# Shaping a nanobody against a DUF4129 protein

An arginine stands out from a helix of our target, a bacterial DUF4129 domain-containing protein, with an aspartate next door and a glutamine one turn away. The site also takes in a leucine, two glutamates and a threonine-rich stretch with a proline. The binder is a nanobody.

Target sequence: MWILTTIGFFSIVQKPRQSGLTIRSRVATDLDRLRTTYLPTLSATVAGAGTDYPYRATVGREEFALALAQIARDITYANFKGEVARRHGHERERTYSKVWGVLQELEGGSS

Starting nanobody: QVQLQESGGGLVQPGGSLRLSCAASGSGFRVKFWGWYRQDPGKGRELVALISEYGDAAYAGSVKGRFTISRDNAKNTVYLEMSSLKPEDTAVYYCNALAKFEDGVPANFWGQGTQVTVSS

Predicted structure:
Amino acid sequence: MWILTTIGFFSIVQKPRQSGLTIRSRVATDLDRLRTTYLPTLSATVAGAGTDYPYRATVGREEFALALAQIARDITYANFKGEVARRHGHERERTYSKVWGVLQELEGGSS
Amino acid sequence: QVQLQESGGGLVQPGGSLRLSCAASGSGFRVKFWGWYRQDPGKGRELVALISEYGDAAYAGSVKGRFTISRDNAKNTVYLEMSSLKPEDTAVYYCNALAKFEDGVPANFWGQGTQVTVSS
């Protein structure tokens, strides 16, 4: 699963024989923010251990499901990109705007 | 400053019940998540239960169906109802609060721990 949130961008997978989940990020501070705002049980961030993502941590399945529910309940913004700019600045907001632009190709008219 | 005060630990026989309580003192915050953790000597702390500000709960597999976490927001208090207690539940139990202050900066607070001993 990929999630784009006001907390950060995360990739979530279950590795072979893992009972819990691996949460991966492009930016270490995204995992730190996730830990301090929604996932107090998220393990310490490990750098440089992955092939696709530079940062990872692990968490239990039930704890992650609870965190997703709380992220959803906390939505109070009318504009996602505006809230990202307010919390994290214009560089992060510009990056997310490029993702929005690429995803317009899903409208069936993309070249 | 937030302070957490735990109570309700003690000695109980296998199959018995205990109720742990933890109250937060101070002002200018709300508790986003309450948690109960436990620690055996020589091991790391493990999650026992979590409860969100919306009342949604998560449990460790080892306690699911036996323990119930609840919160009273008016009292700034979290509870752990423990039933069908087993010797392997023997540990120091810590309460945890992830608090959000009026300035929006979240912080974690920990209690001092309360001993639970399950022994015949």
């Amino acid at each position: 699963m990929w999630i784009l949130t006001t907390i950060g961008f995360f990739s979530i997978v279950q590795k072979p024989r893992q009972s819990g989940l691996t949460i991966r990020s492009r930016v270490a501070t995204d995992l730190d923010r996730l830990r301090t705002t929604y996932l107090p049980t998220l393990s310490a961030t490990v750098a440089g251990a992955g092939t696709d993502y530079p940062y990872r941590a692990t968490v239990g399945r039930e704890e992650f499901a609870l965190a997703l529910a709380q992220i959803a309940r906390d939505i109070t913004y009318a504009n996602f990109k505006g809230e990202v700019a307010r919390r994290h600045g214009h560089e992060r907001e510009r990056t997310y705007s490029k993702v929005w632009g690429v995803l317009q190709e899903l409208e069936g008219g993309s070249s | 400053q937030v302070q957490l005060q735990e109570s309700g630990g003690g000695l109980v026989q296998p199959g018995g019940s205990l109720r742990l309580s933890c109250a937060a003192s101070g002002s200018g915050f709300r508790v986003k998540f309450w948690g109960w953790y436990r620690q055996d000597p020589g091991k790391g702390r493990e999650l026992v239960a979590l409860i969100s500000e919306y009342g949604d709960a998560a449990y460790a597999g080892s306690v699911k169906g036996r323990f119930t976490i609840s919160r009273d927001n008016a009292k700034n208090t979290v509870y752990l109802e423990m039933s069908s207690l087993k010797p392997e539940d023997t540990a120091v139990y810590y309460c945890n609060a992830l608090a959000k202050f009026e300035d929006g900066v979240p912080a974690n607070f920990w209690g001092q721990g309360t001993q639970v001993t399950v022994s015949s």

Every structure and binding outcome here is computed, and none has been measured. Numbering runs sequentially along each chain, not by an antibody scheme. Replacements are always in the nanobody, and each design is built on and compared with the baseline, the best design so far.

1. Would you expect E53F with Y54F to destabilise the complex? In CDR2, E53 sits near the like-charged target D74, while Y54 rests against target Q70 and R73 and hydrogen-bonds to D74 and the R73 backbone. Yes, the complex is predicted to be far less stable. No dependable binding pose emerges. Phenylalanine lacks the tyrosine hydroxyl, and losing its hydrogen bonds may outweigh any relief from charge repulsion.

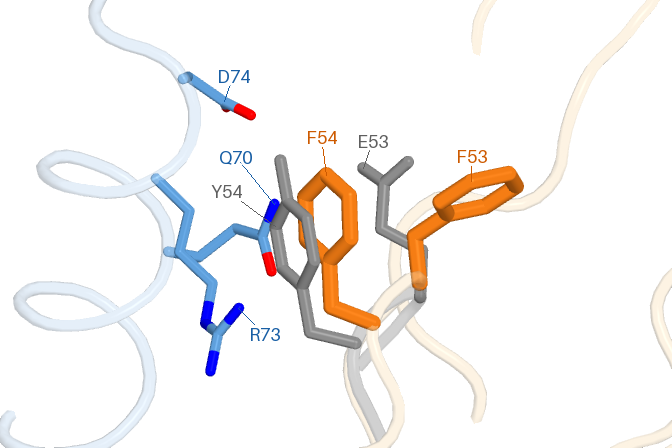
E53F and Y54F near target Q70, R73 and D74, with old side chains in gray, new ones in orange and target residues in blue. Each close-up shows one of several predicted models, with close polar atoms joined by dashes; a bond that most other predictions lack is treated as absent in the text.

2. What should we expect from S52T with Y54S? S52, also in CDR2, touches and hydrogen-bonds to target Q70, and Y54 spans Q70, R73 and D74. Predicted binding is greatly impaired, and the nanobody's placement is uncertain. Serine keeps a hydroxyl at 54, but without the ring it probably cannot reach the same partners.

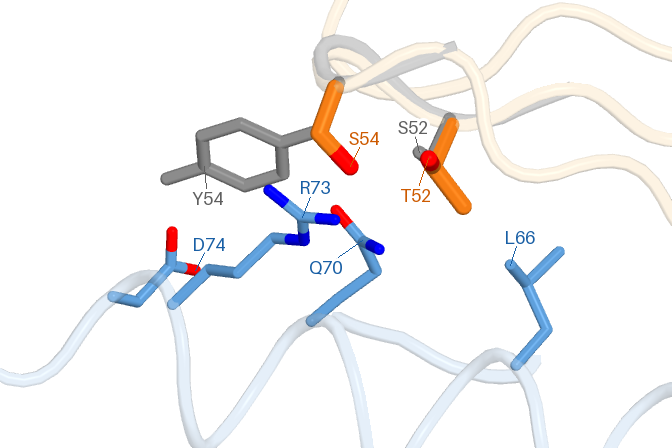
S52T and Y54S, laid onto the baseline pose, with target L66, Q70, R73 and D74.

3. Would S52F with A58L make the nanobody bind any differently? Both original CDR2 residues are small, S52 bonding to target Q70 and A58 lying against E62 and L66. Yes, it is predicted to bind far more weakly, with no convincing pose. Two bulky side chains may crowd the helix, and phenylalanine cannot replace the serine's hydrogen bond.

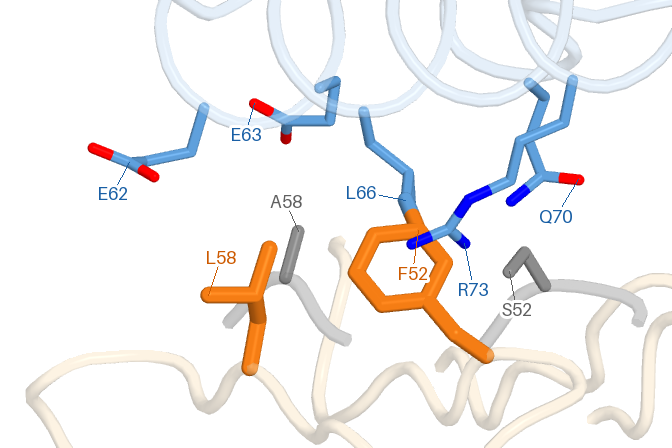
S52F and A58L with target E62, E63, L66, Q70 and R73.

4. Could L50H with N108W weaken the interaction? L50 in CDR2 leans on target L66, and N108 in CDR3 just grazes target P40. Yes, it likely weakens it severely. The arrangement of the two proteins is unresolved. A polar histidine may be a poor partner for L66, though the large tryptophan could also be responsible.

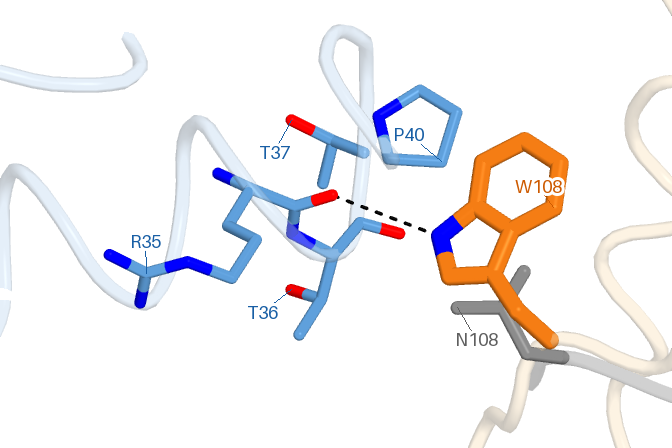
N108W with target R35, T36, T37 and P40.

5. Does D56S with A57R favour binding or disfavour it? In CDR2, D56 forms a salt bridge with target R73 and a hydrogen bond with Q70, while A57 only brushes L66. The prediction strongly disfavours it and offers no reliable pose. Removing a negative charge and adding a positive one plausibly makes this loop a worse match for R73.

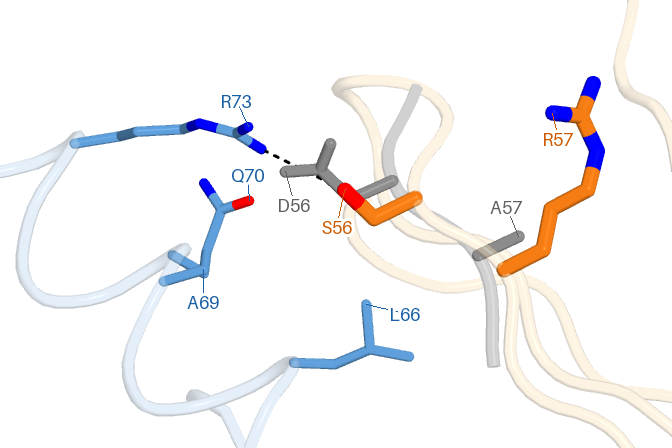
D56S and A57R with target L66, A69, Q70 and R73.

6. What does K32R with F33A do to affinity? In CDR1, K32 hydrogen-bonds to the backbone of target T37 and forms a salt bridge with D74, and F33 touches Y38, L66 and Q70. Predicted affinity falls sharply, leaving the binding mode in doubt. Arginine keeps the charge but changes its geometry, and alanine may leave a gap. Either could matter.

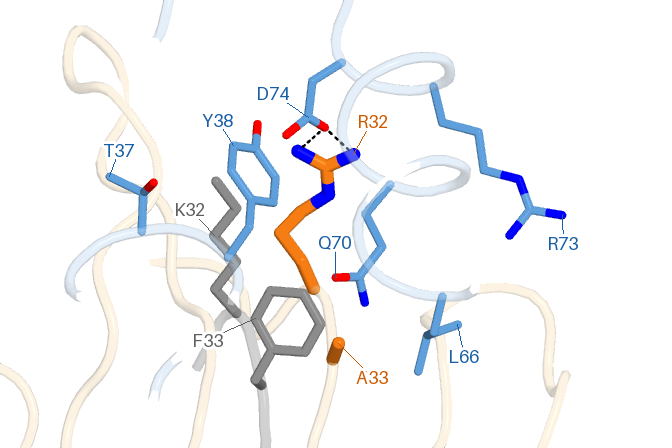
K32R and F33A with target T37, Y38, L66, Q70, R73 and D74.

7. Would you expect S52L with D56E to destabilise the complex? S52 and D56 both hydrogen-bond to target Q70, and D56 also pairs with R73. Yes, the modelled complex is much less stable and has no trustworthy pose. Leucine cannot make the serine's bond, and glutamate's extra carbon may misplace an otherwise suitable charge.

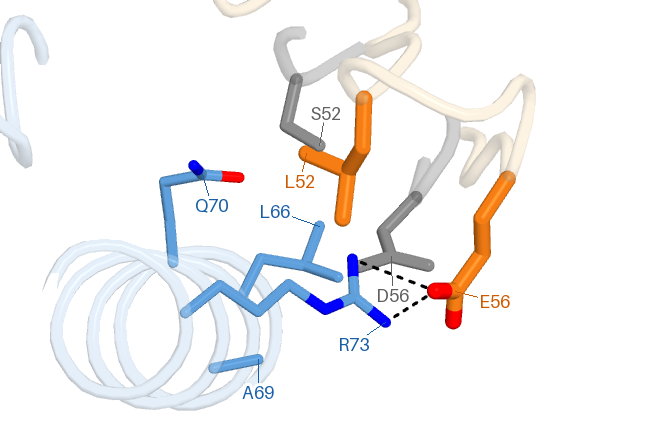
S52L and D56E with target L66, A69, Q70 and R73.

8. How should E53D with D56R compare with the baseline? E53 lies near target D74, and D56 engages Q70 and R73. Binding is predicted to be far poorer, with no clear placement. Position 53 stays acidic, whereas 56 reverses its charge, so a likely explanation is that attraction to R73 turns into repulsion.

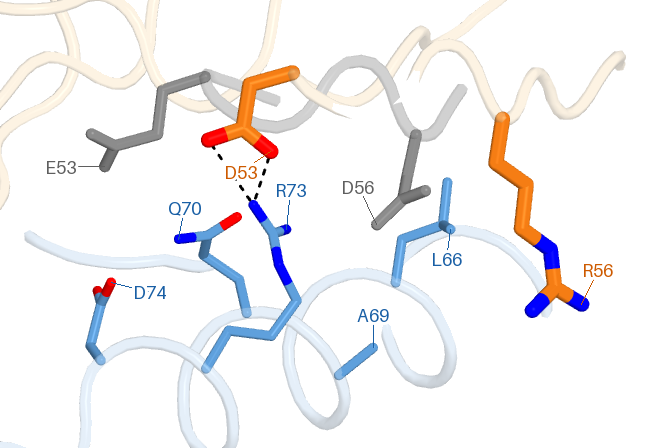
E53D and D56R with target L66, A69, Q70, R73 and D74.

9. Would S52T with N108Y change how well the nanobody binds? S52 has its hydrogen bond to target Q70, and N108 has only a glancing contact with P40. Yes, it is expected to bind more weakly. Y108 lies against target T36 and P40 and hydrogen-bonds to the R35 backbone. T52 touches L66 and Q70 but lacks the hydrogen bond, and framework K64 loses its salt bridge with target E62. Those polar losses may outweigh the added contact.

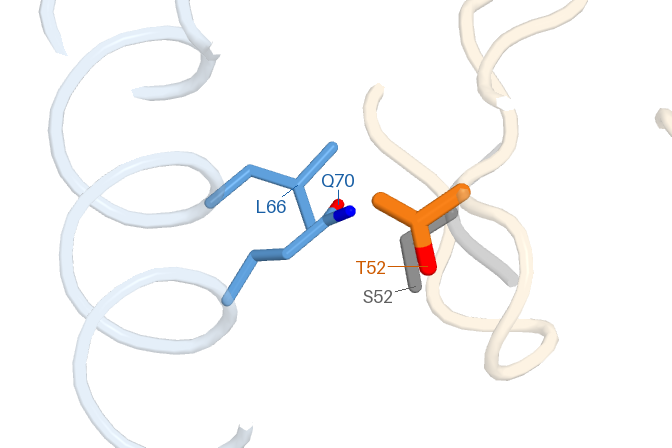
S52T with target L66 and Q70.

10. Could S52T with L98R weaken the interaction? S52 meets target Q70, while L98 in CDR3 sits against target T36 and T37. Yes, it likely weakens it, and the pose is uncertain. Arginine may be too long and too charged for the leucine's place, but S52T has now appeared in three weaker designs and could contribute.

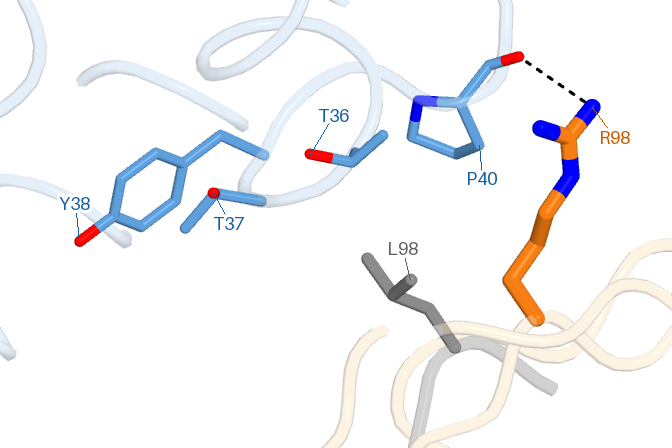
L98R with target T36, T37, Y38 and P40.

11. Does Y54R with Y59E favour binding or disfavour it? Y54 contacts target Q70, R73 and D74, and Y59, further along CDR2, skims target E62. It heavily disfavours predicted binding, and no firm pose appears. Each replacement may bring like charges together, R54 near R73 and E59 near E62, while the tyrosine's bonds at 54 are given up.

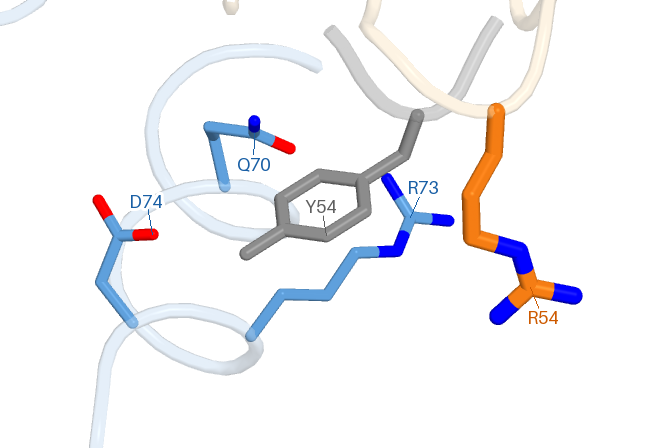
Y54R with target Q70, R73 and D74.

12. What happens to affinity with L50V and D56W? L50 rests on target L66, and D56 bonds to Q70 and R73. Computed affinity drops steeply, without a credible pose. Valine is still hydrophobic but may be too short to reach L66, and tryptophan offers R73 bulk in place of a countercharge.

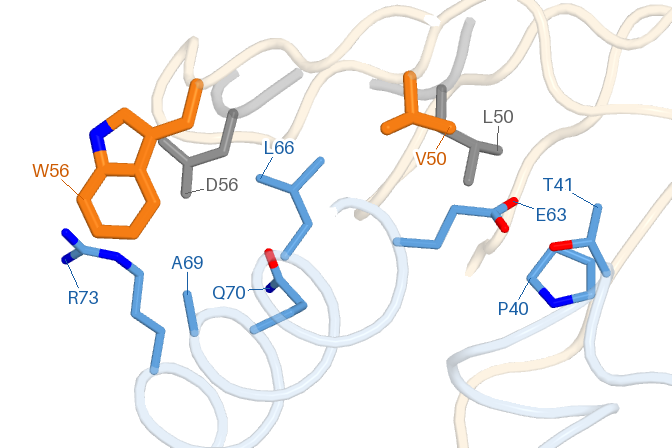
L50V and D56W with target P40, T41, E63, L66, A69, Q70 and R73.

13. Would you expect L50Q with N96L to destabilise the complex? L50 meets target L66, while N96 in CDR3 makes only faint contact with target P40. Yes, the complex is likely destabilised by a wide margin, and its geometry is unclear. Glutamine may spoil the hydrophobic contact with L66, although an effect of N96L on the loop cannot be excluded.

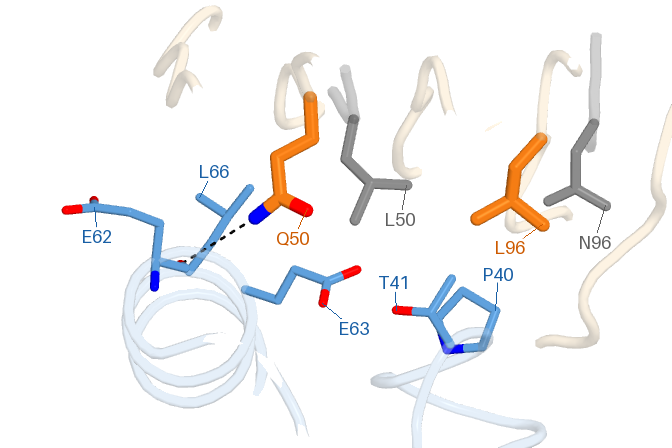
L50Q and N96L with target P40, T41, E62, E63 and L66.

14. What should we expect from S52N with P106N? S52 hydrogen-bonds to target Q70, and P106 in CDR3 hardly reaches target T36. Predicted binding improves, and this design becomes the baseline with both replacements. N52 keeps the bond to Q70 and adds contact with L66. N106 settles against target T37, and E53 now touches Q70. Asparagine at 52 may extend the contact without sacrificing the polar bond, but the gain could come from either loop.

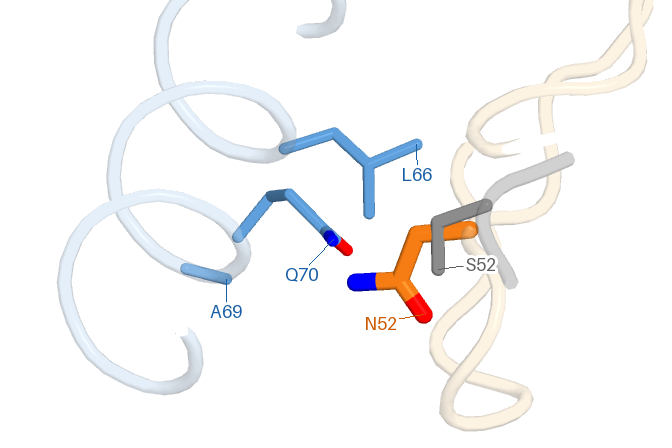
S52N with target L66, A69 and Q70.

15. Would L98V with N106R make the nanobody bind any differently? In the new baseline, L98 contacts target T36, T37, Y38 and P40, and N106 touches T37. Yes, it is predicted to bind much more weakly, with no settled pose. Valine probably covers less of this patch than leucine, and arginine may fit poorly beside T37.

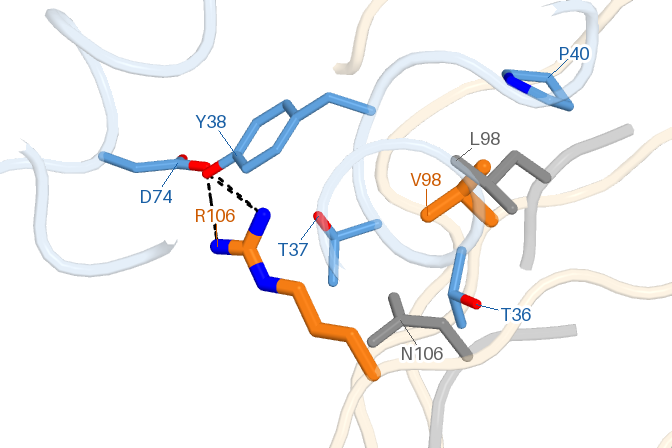
L98V and N106R with target T36, T37, Y38, P40 and D74.

16. Could L50E with D56N weaken the interaction? L50 now lies against target E63 as well as L66, and D56 retains its salt bridge with R73. Yes, a large loss is predicted, and the pose is unreliable. Glutamate would put a negative charge beside E63, while asparagine keeps the shape of aspartate but drops the charge that suits R73. Both could hurt.

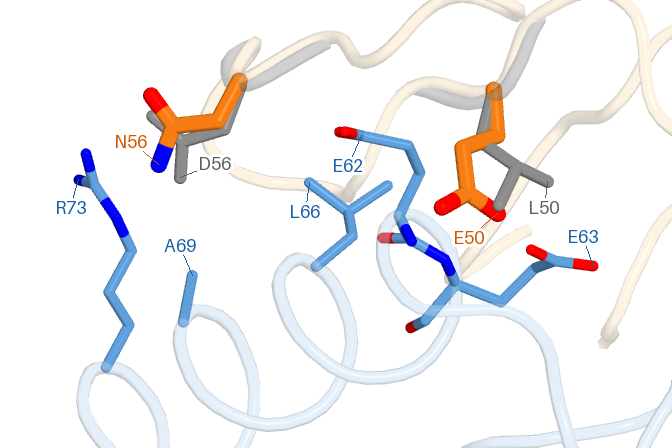
L50E and D56N, laid onto the baseline pose, with target E62, E63, L66, A69 and R73.

17. Does F33L with A107E favour binding or disfavour it? F33 touches target Y38, L66 and Q70, while A107 in CDR3 has no consistent contact. It strongly favours predicted binding, and both replacements enter the baseline. L33 rests against target P40 instead, and E107 makes no lasting contact. Framework L47 gains contact with target E62, while N52 lets go of L66, A58 of E62, and E53 no longer lies closely against Q70. The smaller leucine may let the nanobody seat itself better, but the contacts alone do not explain so large a gain, and E107 could act indirectly.

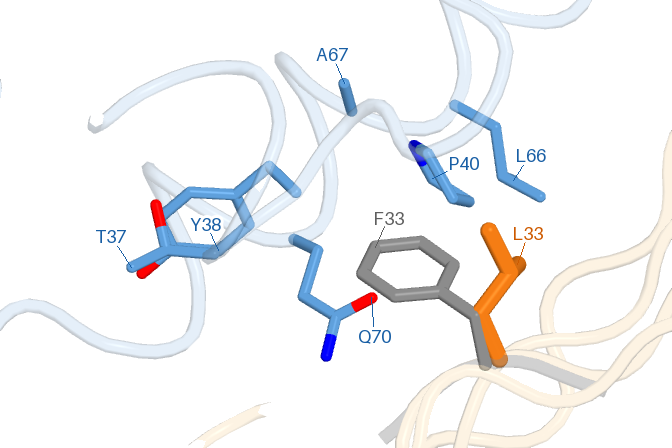
F33L with target T37, Y38, P40, L66, A67 and Q70.

18. What does L33A with Y54P do to affinity? L33 sits against target P40, and Y54 lies along Q70 and R73 and hydrogen-bonds to D74. Modelled affinity is far lower, and no dependable pose remains. Alanine may be too small to fill position 33, while proline removes both ring and hydroxyl at 54 and could distort CDR2.

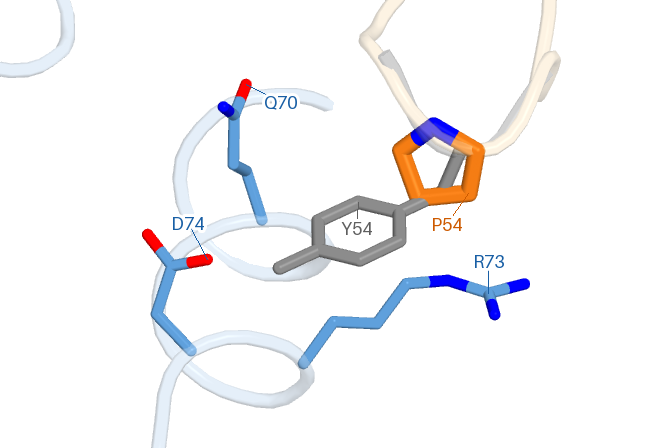
Y54P, laid onto the baseline pose, with target Q70, R73 and D74.

19. Would you expect E53Y with Y59R to destabilise the complex? E53 now hydrogen-bonds to target Q70, though it remains near D74, and Y59 only skirts target E62. Yes, the complex is likely less stable. Y53 scarcely reaches Q70, and R59 forms no salt bridge with E62, merely brushing it. K32 gains a backbone hydrogen bond to Q70, and Y54 gains a hydrogen bond to the R73 backbone. E53's bond may be worth more than its repulsion costs, though the contacts give no clear answer.

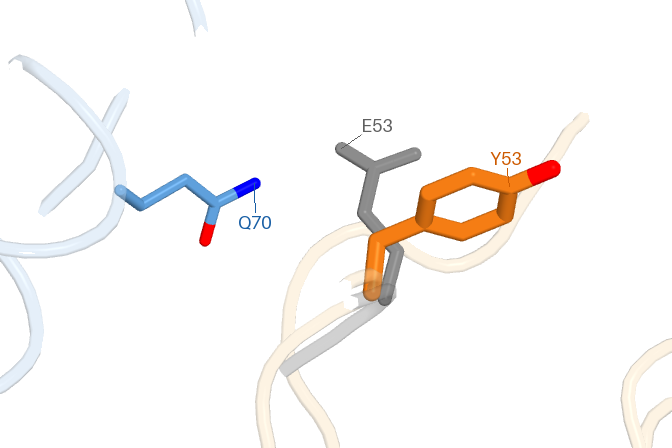
E53Y with target Q70.

The best design overall is design 17, which carries F33L, S52N, P106N and A107E. It is predicted to bind far better than the starting nanobody, and its interface is modelled with confidence.

Final nanobody: QVQLQESGGGLVQPGGSLRLSCAASGSGFRVKLWGWYRQDPGKGRELVALINEYGDAAYAGSVKGRFTISRDNAKNTVYLEMSSLKPEDTAVYYCNALAKFEDGVNENFWGQGTQVTVSS

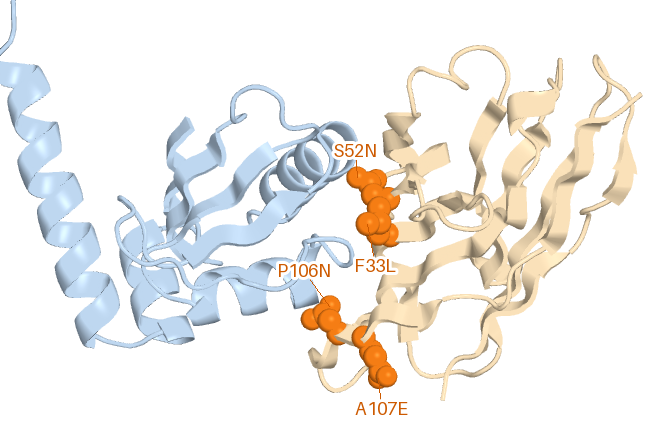
The whole final complex, with the target in pale blue, the nanobody in pale orange and the side chains that differ from the start as orange spheres.

What does this target want from a binder? Every design changed two positions, so preferences at single positions are inferences. Along the helix, the predictions favour a short acid at nanobody position 56 to pair with target R73, and a tyrosine at 54 to lie along Q70 and R73 and hydrogen-bond to D74. Nanobody E53 bonds to Q70, and L50 covers target E63 and L66, with framework L47 against E62 and E63. Position 52 appears to suit serine or asparagine, although N52 is not among the main final contacts.

Around target P40, the predictions favour medium-sized hydrophobic side chains: leucine at 33 and at 98, the latter also touching target Y38. Nanobody N108 adds contact with P40, K32 hydrogen-bonds to the backbone of target T37, and N106 rests against that same threonine. The nanobody's framework aromatics Y37 and W110 meet target T41.

The predictions argue against replacing Y54 or D56, even conservatively, and against a polar or shorter residue at 50. They also discourage threonine or bulky hydrophobic residues at 52, alanine at 33, and valine or arginine at 98.